Student: How does a binder grip a surface that mixes bulky aromatic rings with small polar groups and charges? Our target, a peptidase C39-like domain-containing protein from Streptomycetaceae, poses that problem, and the binder is a nanobody.

The target sequence is MSLKIDMQKQDQDQWCWDASGLTIAKYWGFNQVNQQDFCRLAAQNSNLSCDNQPATLDDVANGLANIGLGDTGQGLDRSASFSEVGKEIDGKRPFPVRIGWNSGGGHMNVIYGYDPSSQMIAVGDPWQTTQTYTWWNYDDYVNNSKFQWTHSRIGIHK

The starting nanobody is QVQLVESGGGPVEAGGSLRLSCAASGRTSGISEMAWFRQAPGKEREFLSVLNFRLDITSIADSVKGRFTMSRDPAKITVYLQMNGLKPEDTAVYYCAAIHYDPTYGYYFPGEEPDWGQGTQVTVSS

A model of the two together, with the target as the first chain:
Amino acid sequence: MSLKIDMQKQDQDQWCWDASGLTIAKYWGFNQVNQQDFCRLAAQNSNLSCDNQPATLDDVANGLANIGLGDTGQGLDRSASFSEVGKEIDGKRPFPVRIGWNSGGGHMNVIYGYDPSSQMIAVGDPWQTTQTYTWWNYDDYVNNSKFQWTHSRIGIHK
Amino acid sequence: QVQLVESGGGPVEAGGSLRLSCAASGRTSGISEMAWFRQAPGKEREFLSVLNFRLDITSIADSVKGRFTMSRDPAKITVYLQMNGLKPEDTAVYYCAAIHYDPTYGYYFPGEEPDWGQGTQVTVSS
């Protein structure tokens, strides 16, 4: 099962969070917002700069709240279980996740699908030169030679 | 080795249209997506659009949505960028890129570069 997302590619090198957040916003019908607009919304009542800088899943949630999304979900300081992925996707809730590179730094993706028969998840990637829509083995996505899945935000919906 | 050749650029008046082509040759079996970028003098490379061959899905940057559309030739590894309503700020070198599938993880990691074309110049006069 996969959800119909329009995975956004980041406008700036540190804006994986902005593109991922905007992807979620557009999924829920907020189609008249660009990445500069989403950053301004995420920066309301915070110290977040809209220069080319990284941000957190909490900053994404703030942007979603300020755009008018009804429920911005719950942060997890871990990977989501495969069962939790299934609940989100069955509930028509694509969700953002953070991965940490083994070499240092992090990146953000959007989980938009799963297949319980093959233990696969569908991942949208905002990096401009990486494949946009990829099916991953779940265990490999959680931990592999390049990165670890470190954070999730689930329960995001209208 | 993948070779990418862009064509279809040139001078055009504001409000006009151009259709860019990018033909891939060589070892194309690993290409999962192809993308269009542009770079104006003194500016950073700007993402424009990407097409996934397996899903036949395109994504397009908000800055050009409604004016630019991406498509492909179903018979060969060739993509097109149809550019309508051109403005002087669209003046740039336009590049295509071939993005490869990693069969080990189903994902091509950052730090592994795509294949790039040589670029084609688009110049929009006012």

Tutor: It has to cover the rings while offering partners to the polar groups it buries. All structures and binding effects here are plausible estimates from a prediction model, not measurements. Numbering is sequential along each chain, not by an antibody scheme. Every change is in the binder, and each candidate is compared with the reference, the best design so far.

Student: What happens with L55Y+S59N, both in CDR2?

Tutor: The prediction is a large loss. In the reference, Leu55 rests against the target's Tyr133, and Ser59 hydrogen bonds to the backbone of target Met7. The candidate has no reliable pose, so its contacts are unknown. Either larger side chain might crowd its site.

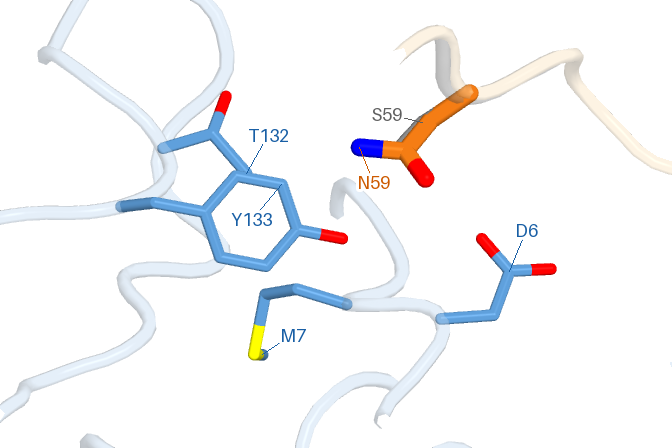
S59N is overlaid on the earlier pose near target Asp6, Met7 and Tyr133, with the old side chain gray, the new one orange and target residues blue. These views use one predicted model apiece and draw its polar contacts as dashes; a bond that most other predictions lack is treated as absent in the text.

Student: And R54K, also in CDR2?

Tutor: It is predicted to be beneficial and becomes the reference. Arg54 only grazes the target's Trp135, while Lys54 keeps the positive charge and makes no lasting contact. The contacts don't explain the gain.

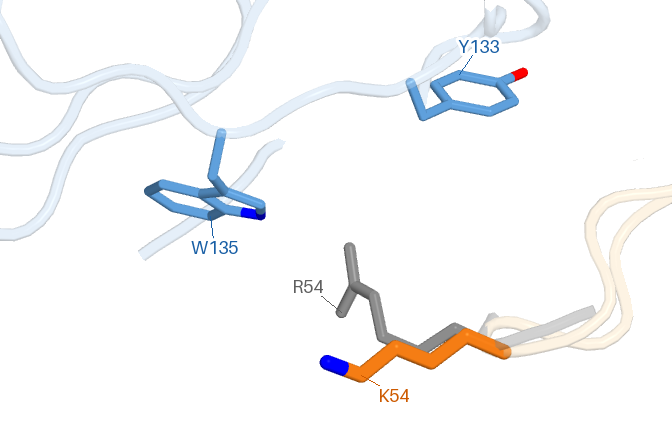
R54K is shown with target Tyr133 and Trp135.

Student: Staying in CDR2, what about V50T+S59H?

Tutor: That pair is predicted to be strongly deleterious. Val50 lies against the target's Lys9, whereas the more polar Thr50 just brushes target Thr132. Ser59 touches the target only lightly in this reference; His59 hydrogen bonds to its Asp6 and meets Gln8 and Lys9. Extra contacts need not mean a better fit, though either change could be responsible.

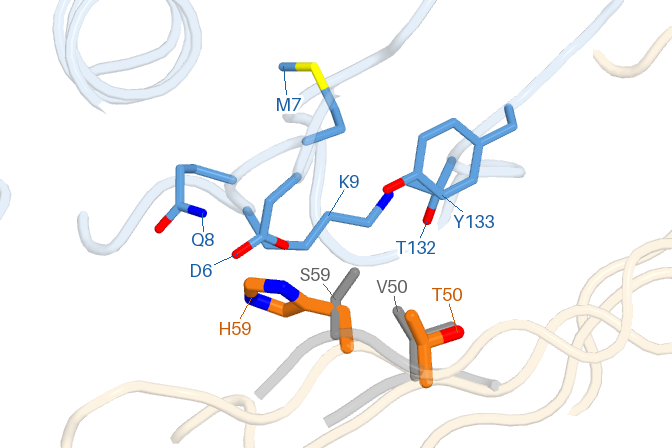
V50T and S59H appear with target Asp6, Gln8, Lys9 and Thr132.

Student: How does Y101A+T104K fare in CDR3?

Tutor: It brings a predicted gain, and both changes are carried forward. Neither old residue holds a steady contact, nor does Lys104, and Ala101 merely skims the target's Gln131. Elsewhere, binder Ser32 gains contact with Gln131, Tyr105 with target Asp140, and Tyr107 a hydrogen bond to target Asp125. The benefit may be indirect, through how the loop settles.

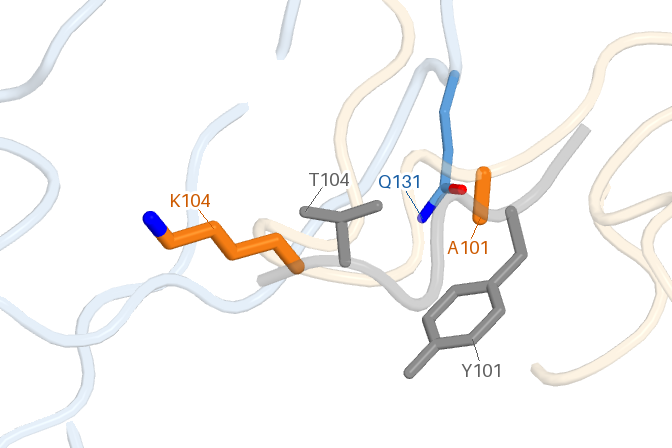
Y101A and T104K are shown with target Gln131.

Student: What does I57L+I99A do?

Tutor: A large predicted loss follows, with no dependable pose. Ile57 in CDR2 leans on the target's Tyr133, and Ile99 in CDR3 spans its loop residues Thr129, Thr130 and Gln131. Alanine offers much less surface for covering that loop, but the different branching of Leu57 may also matter.

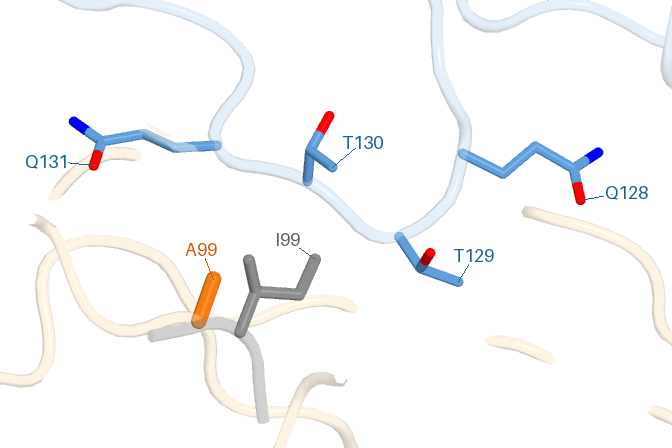
I99A is shown against target Gln128, Thr129, Thr130 and Gln131.

Student: What about S59D+Y107L?

Tutor: This is predicted to be highly deleterious. In the reference, Ser59 hydrogen bonds to the target's Asp6 and Tyr133, while Tyr107 in CDR3 bonds to target Asp125 and lies against Thr134 and Trp136. The model cannot place the candidate with confidence. Asp59 could be repelled by Asp6, and leucine has no hydroxyl, but the two effects aren't separated.

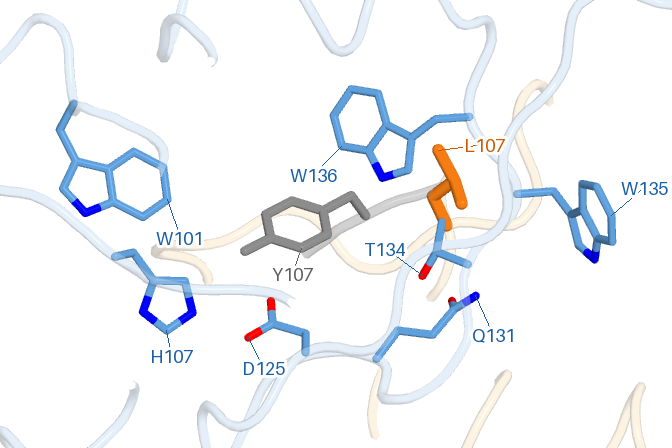
Y107L is overlaid on the earlier pose near target Asp125, Thr134 and Trp136.

Student: And I57V+Y107S?

Tutor: Together they are predicted to be beneficial, giving a new reference. Val57 touches the target's Tyr133 more lightly than isoleucine does. Ser107 gives up the tyrosine's contacts, including the bond to target Asp125, and just reaches Thr130 and Gln131. So that ring is dispensable here. Smaller side chains may let the binder seat more comfortably, though neither change can claim the credit alone.

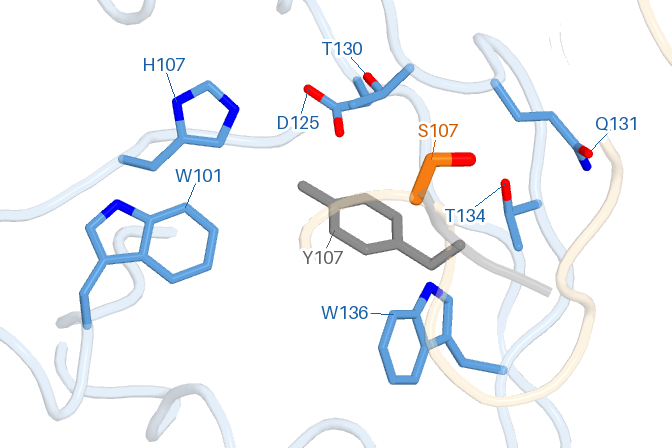
Y107S is shown with target Asp125, Thr130, Gln131, Thr134 and Trp136.

Student: How does S59N+P103E compare?

Tutor: It comes out as a large predicted loss. Asn59 keeps serine's hydrogen bond to the backbone of target Met7 but loses the one to Asp6. The salt bridge from binder Asp62 to target Lys26 also disappears. Position 103 in CDR3 has no steady contact either way, although removing proline could loosen the loop. Every replacement of Ser59 so far accompanies a loss, which suggests a tight polar site, but none comes alone.

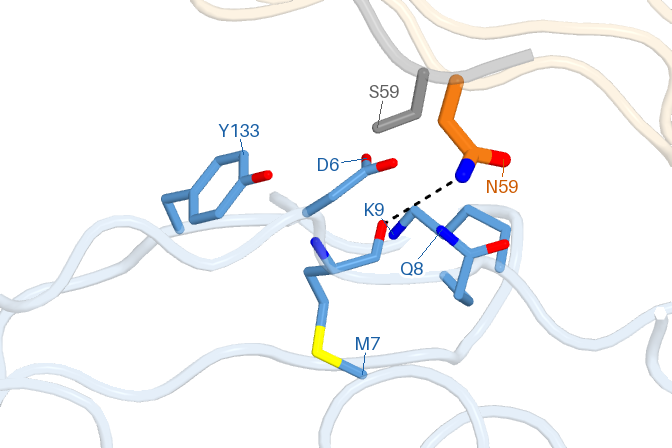
S59N appears with target Asp6, Met7, Gln8, Lys9 and Tyr133.

Student: What comes of G106Y+Y108F in CDR3?

Tutor: The pair is predicted to be deleterious. Gly106 lightly touches the target's Thr134, and Tyr106 instead grazes its Trp136. Phe108 keeps tyrosine's contacts with target Trp101 and Asp125 and adds Trp136 and Phe147. However, the Asp62 salt bridge goes, as does the contact of binder Tyr105 with target Asn144. More aromatic packing in one place may shift the binder elsewhere.

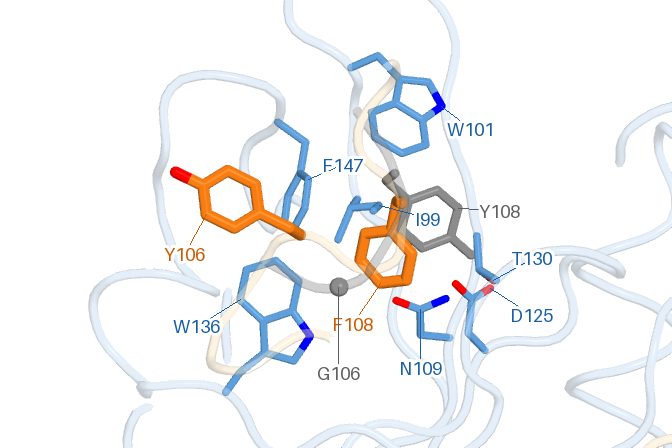
G106Y and Y108F are shown with target Trp101, Asp125, Trp136 and Phe147.

Student: What about N52L, in CDR2?

Tutor: On its own it causes a large predicted loss. Asn52 has only marginal contact with the target's Tyr133, yet with leucine no trustworthy pose emerges. Perhaps the polar amide supports the shape of CDR2, a role that target contacts would not reveal.

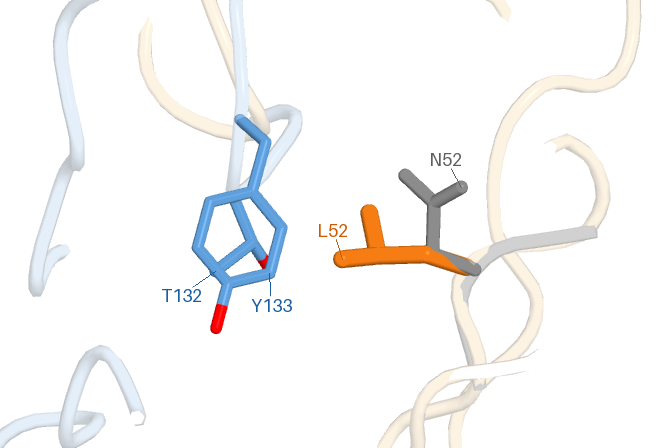
N52L is overlaid on the earlier pose beside target Thr132 and Tyr133.

Student: And S32A, in CDR1?

Tutor: It is predicted to be neutral, so the reference keeps serine. Ser32 both touches the target's Gln131 and hydrogen bonds to it; alanine keeps only the touch. That bond seems to add little, perhaps because water serves the glutamine equally well.

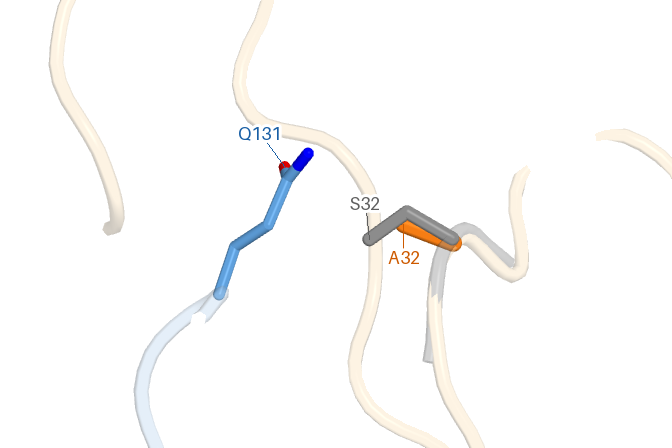
S32A is shown beside target Gln131.

Student: How about Y108R?

Tutor: This change yields a predicted gain and joins the reference. Tyr108 rests on the target's Trp101 and Asp125, whereas Arg108 only brushes its Thr130, with no salt bridge in evidence. Since the phenylalanine candidate also fails to improve matters, a ring here may be unnecessary. Its removal might make room for neighbouring CDR3 residues.

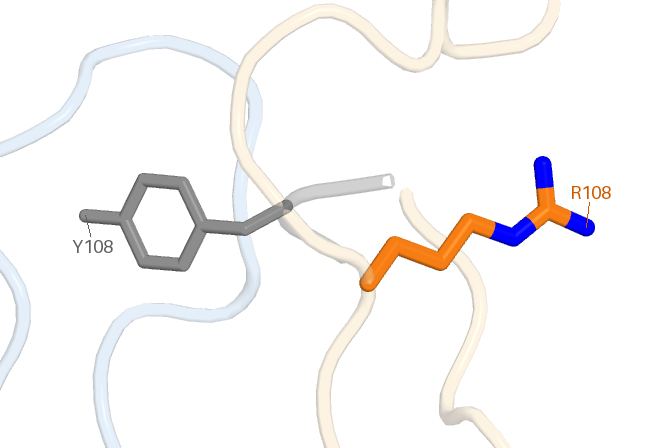
Y108R is shown with the old binder overlaid on the new pose and no target residue near enough to draw.

Student: What is the result of L55W+G106N?

Tutor: They are predicted to be severely deleterious, leaving the pose uncertain. In the reference, Leu55 meets the target's Tyr133, and the backbone of Gly106 hydrogen bonds to target Gln131. Tryptophan may be too bulky at 55, as tyrosine may be, or a side chain at 106 may disturb that close backbone approach.

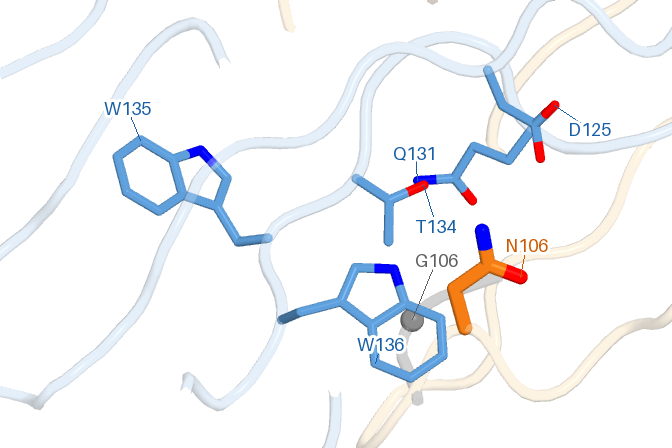
G106N is overlaid on the earlier pose near target Gln131, Thr134 and Trp136.

Student: And N52W?

Tutor: The predicted loss is large, and no convincing pose is found. The reference's Asn52 still only skims the target's Tyr133. Leucine and tryptophan each fail as single changes, so this position probably needs something compact or polar.

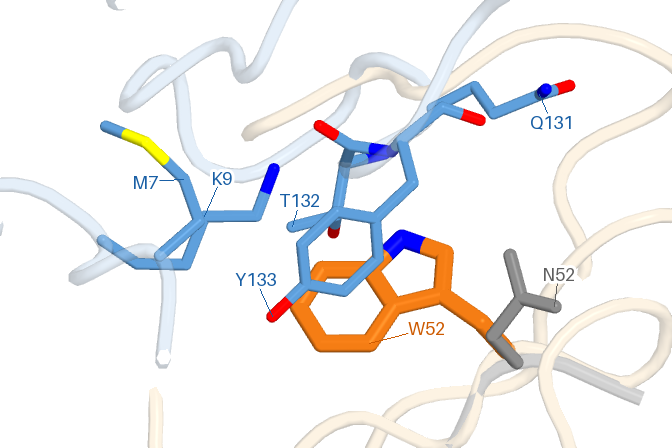
N52W is overlaid on the earlier pose near target Met7, Lys9, Thr132 and Tyr133.

Student: What happens with I99V+P110M in CDR3?

Tutor: Predicted binding suffers a large loss. Val99 keeps the target's Gln131 but lets go of Thr129 and Thr130. Pro110 nestles against target Trp101, Trp127 and Thr130, while Met110 finds no stable contact. Binder Gly106 also loses its backbone bond, and Ser107 its contact with target Thr134. Isoleucine's reach and proline's rigid ring may both help hold CDR3 down.

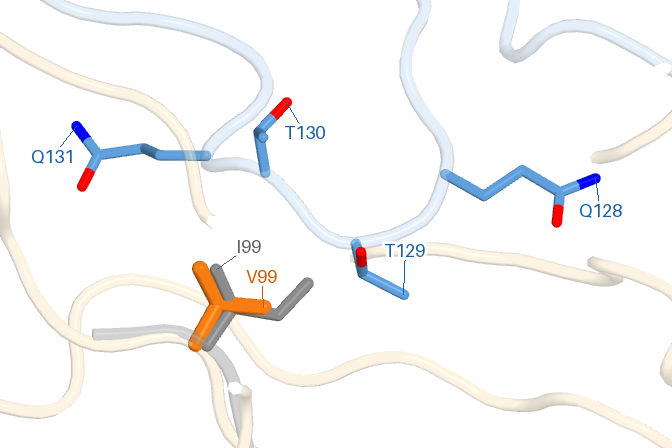
I99V is shown against target Gln128, Thr129, Thr130 and Gln131.

Student: How does S107R+P114G turn out?

Tutor: It is predicted to be strongly deleterious, with no clear pose. In the reference, Ser107 sits against the target's Thr134, and Pro114, late in CDR3, against its Thr129. Arginine may not fit the space serine now occupies, and glycine removes both proline's surface and its stiffness. Either could account for the loss.

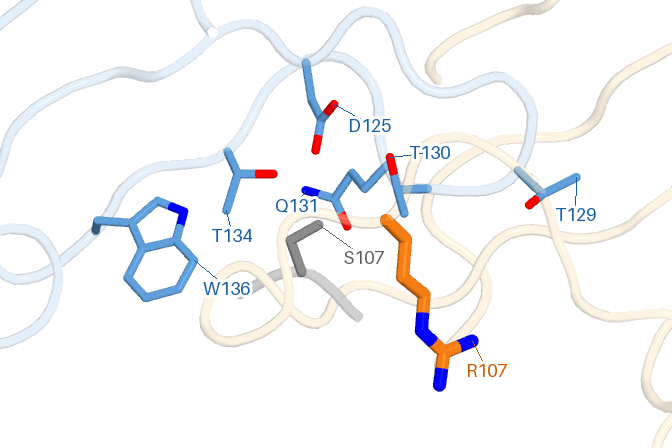
S107R is overlaid on the earlier pose near target Asp125, Thr130, Thr134 and Trp136.

Student: And K104R+G106E?

Tutor: That is a predicted loss. Unlike lysine, Arg104 reaches the target's Trp136, but Glu106 lacks glycine's backbone bond to target Gln131 and has no steady contact. Binder Phe109 comes off target Trp136 and Phe147, and binder Pro110 off Trp127. Glycine may permit a loop shape that tyrosine, asparagine and glutamate disturb, though each arrives with a second change.

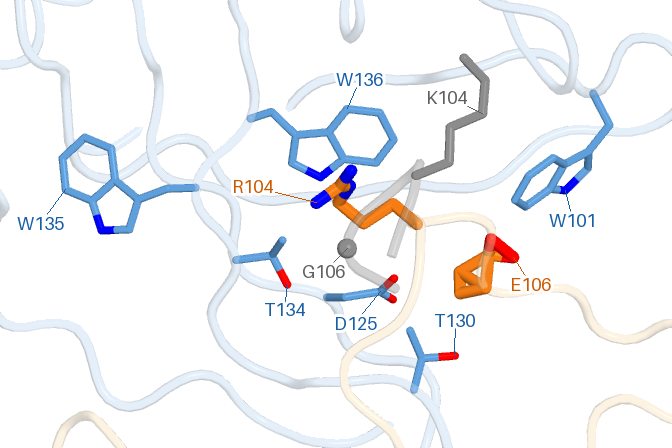
K104R and G106E are shown with the old binder overlaid on the new pose, near target Asp125, Thr134 and Trp136.

Student: Which design is best overall?

Tutor: The one carrying R54K+I57V+Y101A+T104K+Y107S+Y108R. It shows a large predicted gain over the start, and its interface is modelled with confidence.

Its sequence is QVQLVESGGGPVEAGGSLRLSCAASGRTSGISEMAWFRQAPGKEREFLSVLNFKLDVTSIADSVKGRFTMSRDPAKITVYLQMNGLKPEDTAVYYCAAIHADPKYGSRFPGEEPDWGQGTQVTVSS

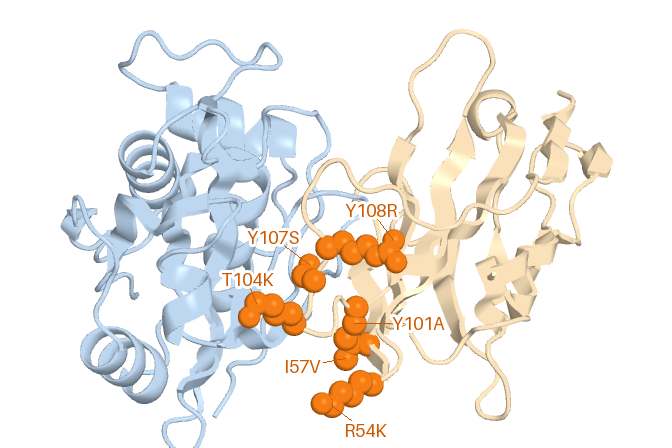
The final complex has the target in pale blue, the binder in pale orange and the side chains that differ from the start as orange spheres.

Student: So what does this target want from a binder?

Tutor: The predictions favor close cover of the target's loop from Trp127 to Thr132. Binder Ile99, Pro110, Pro114 and the framework aromatics Phe37, Phe47 and Trp116 supply nonpolar surface there, while Glu33 and the Gly106 backbone supply hydrogen bonds. The target's aromatic patch of Trp101, Trp136 and Phe147 takes rings from binder Tyr105, Phe109 and Pro110, and its Tyr133 takes the modest aliphatic side chains of Leu55 and Val57. At the polar edge, binder Ser59 pairs with target Asp6 and Met7, and binder Asp62 with target Lys26.

They also favor small residues at binder positions 101 and 107, lysine at 54 and 104, and arginine at 108. The firmest warning is against bulky hydrophobic replacements for Asn52. With less certainty, since those changes come in pairs, they disfavor enlarging Leu55, Ser59 or Gly106, shortening Ile99, and removing the prolines at 110 and 114.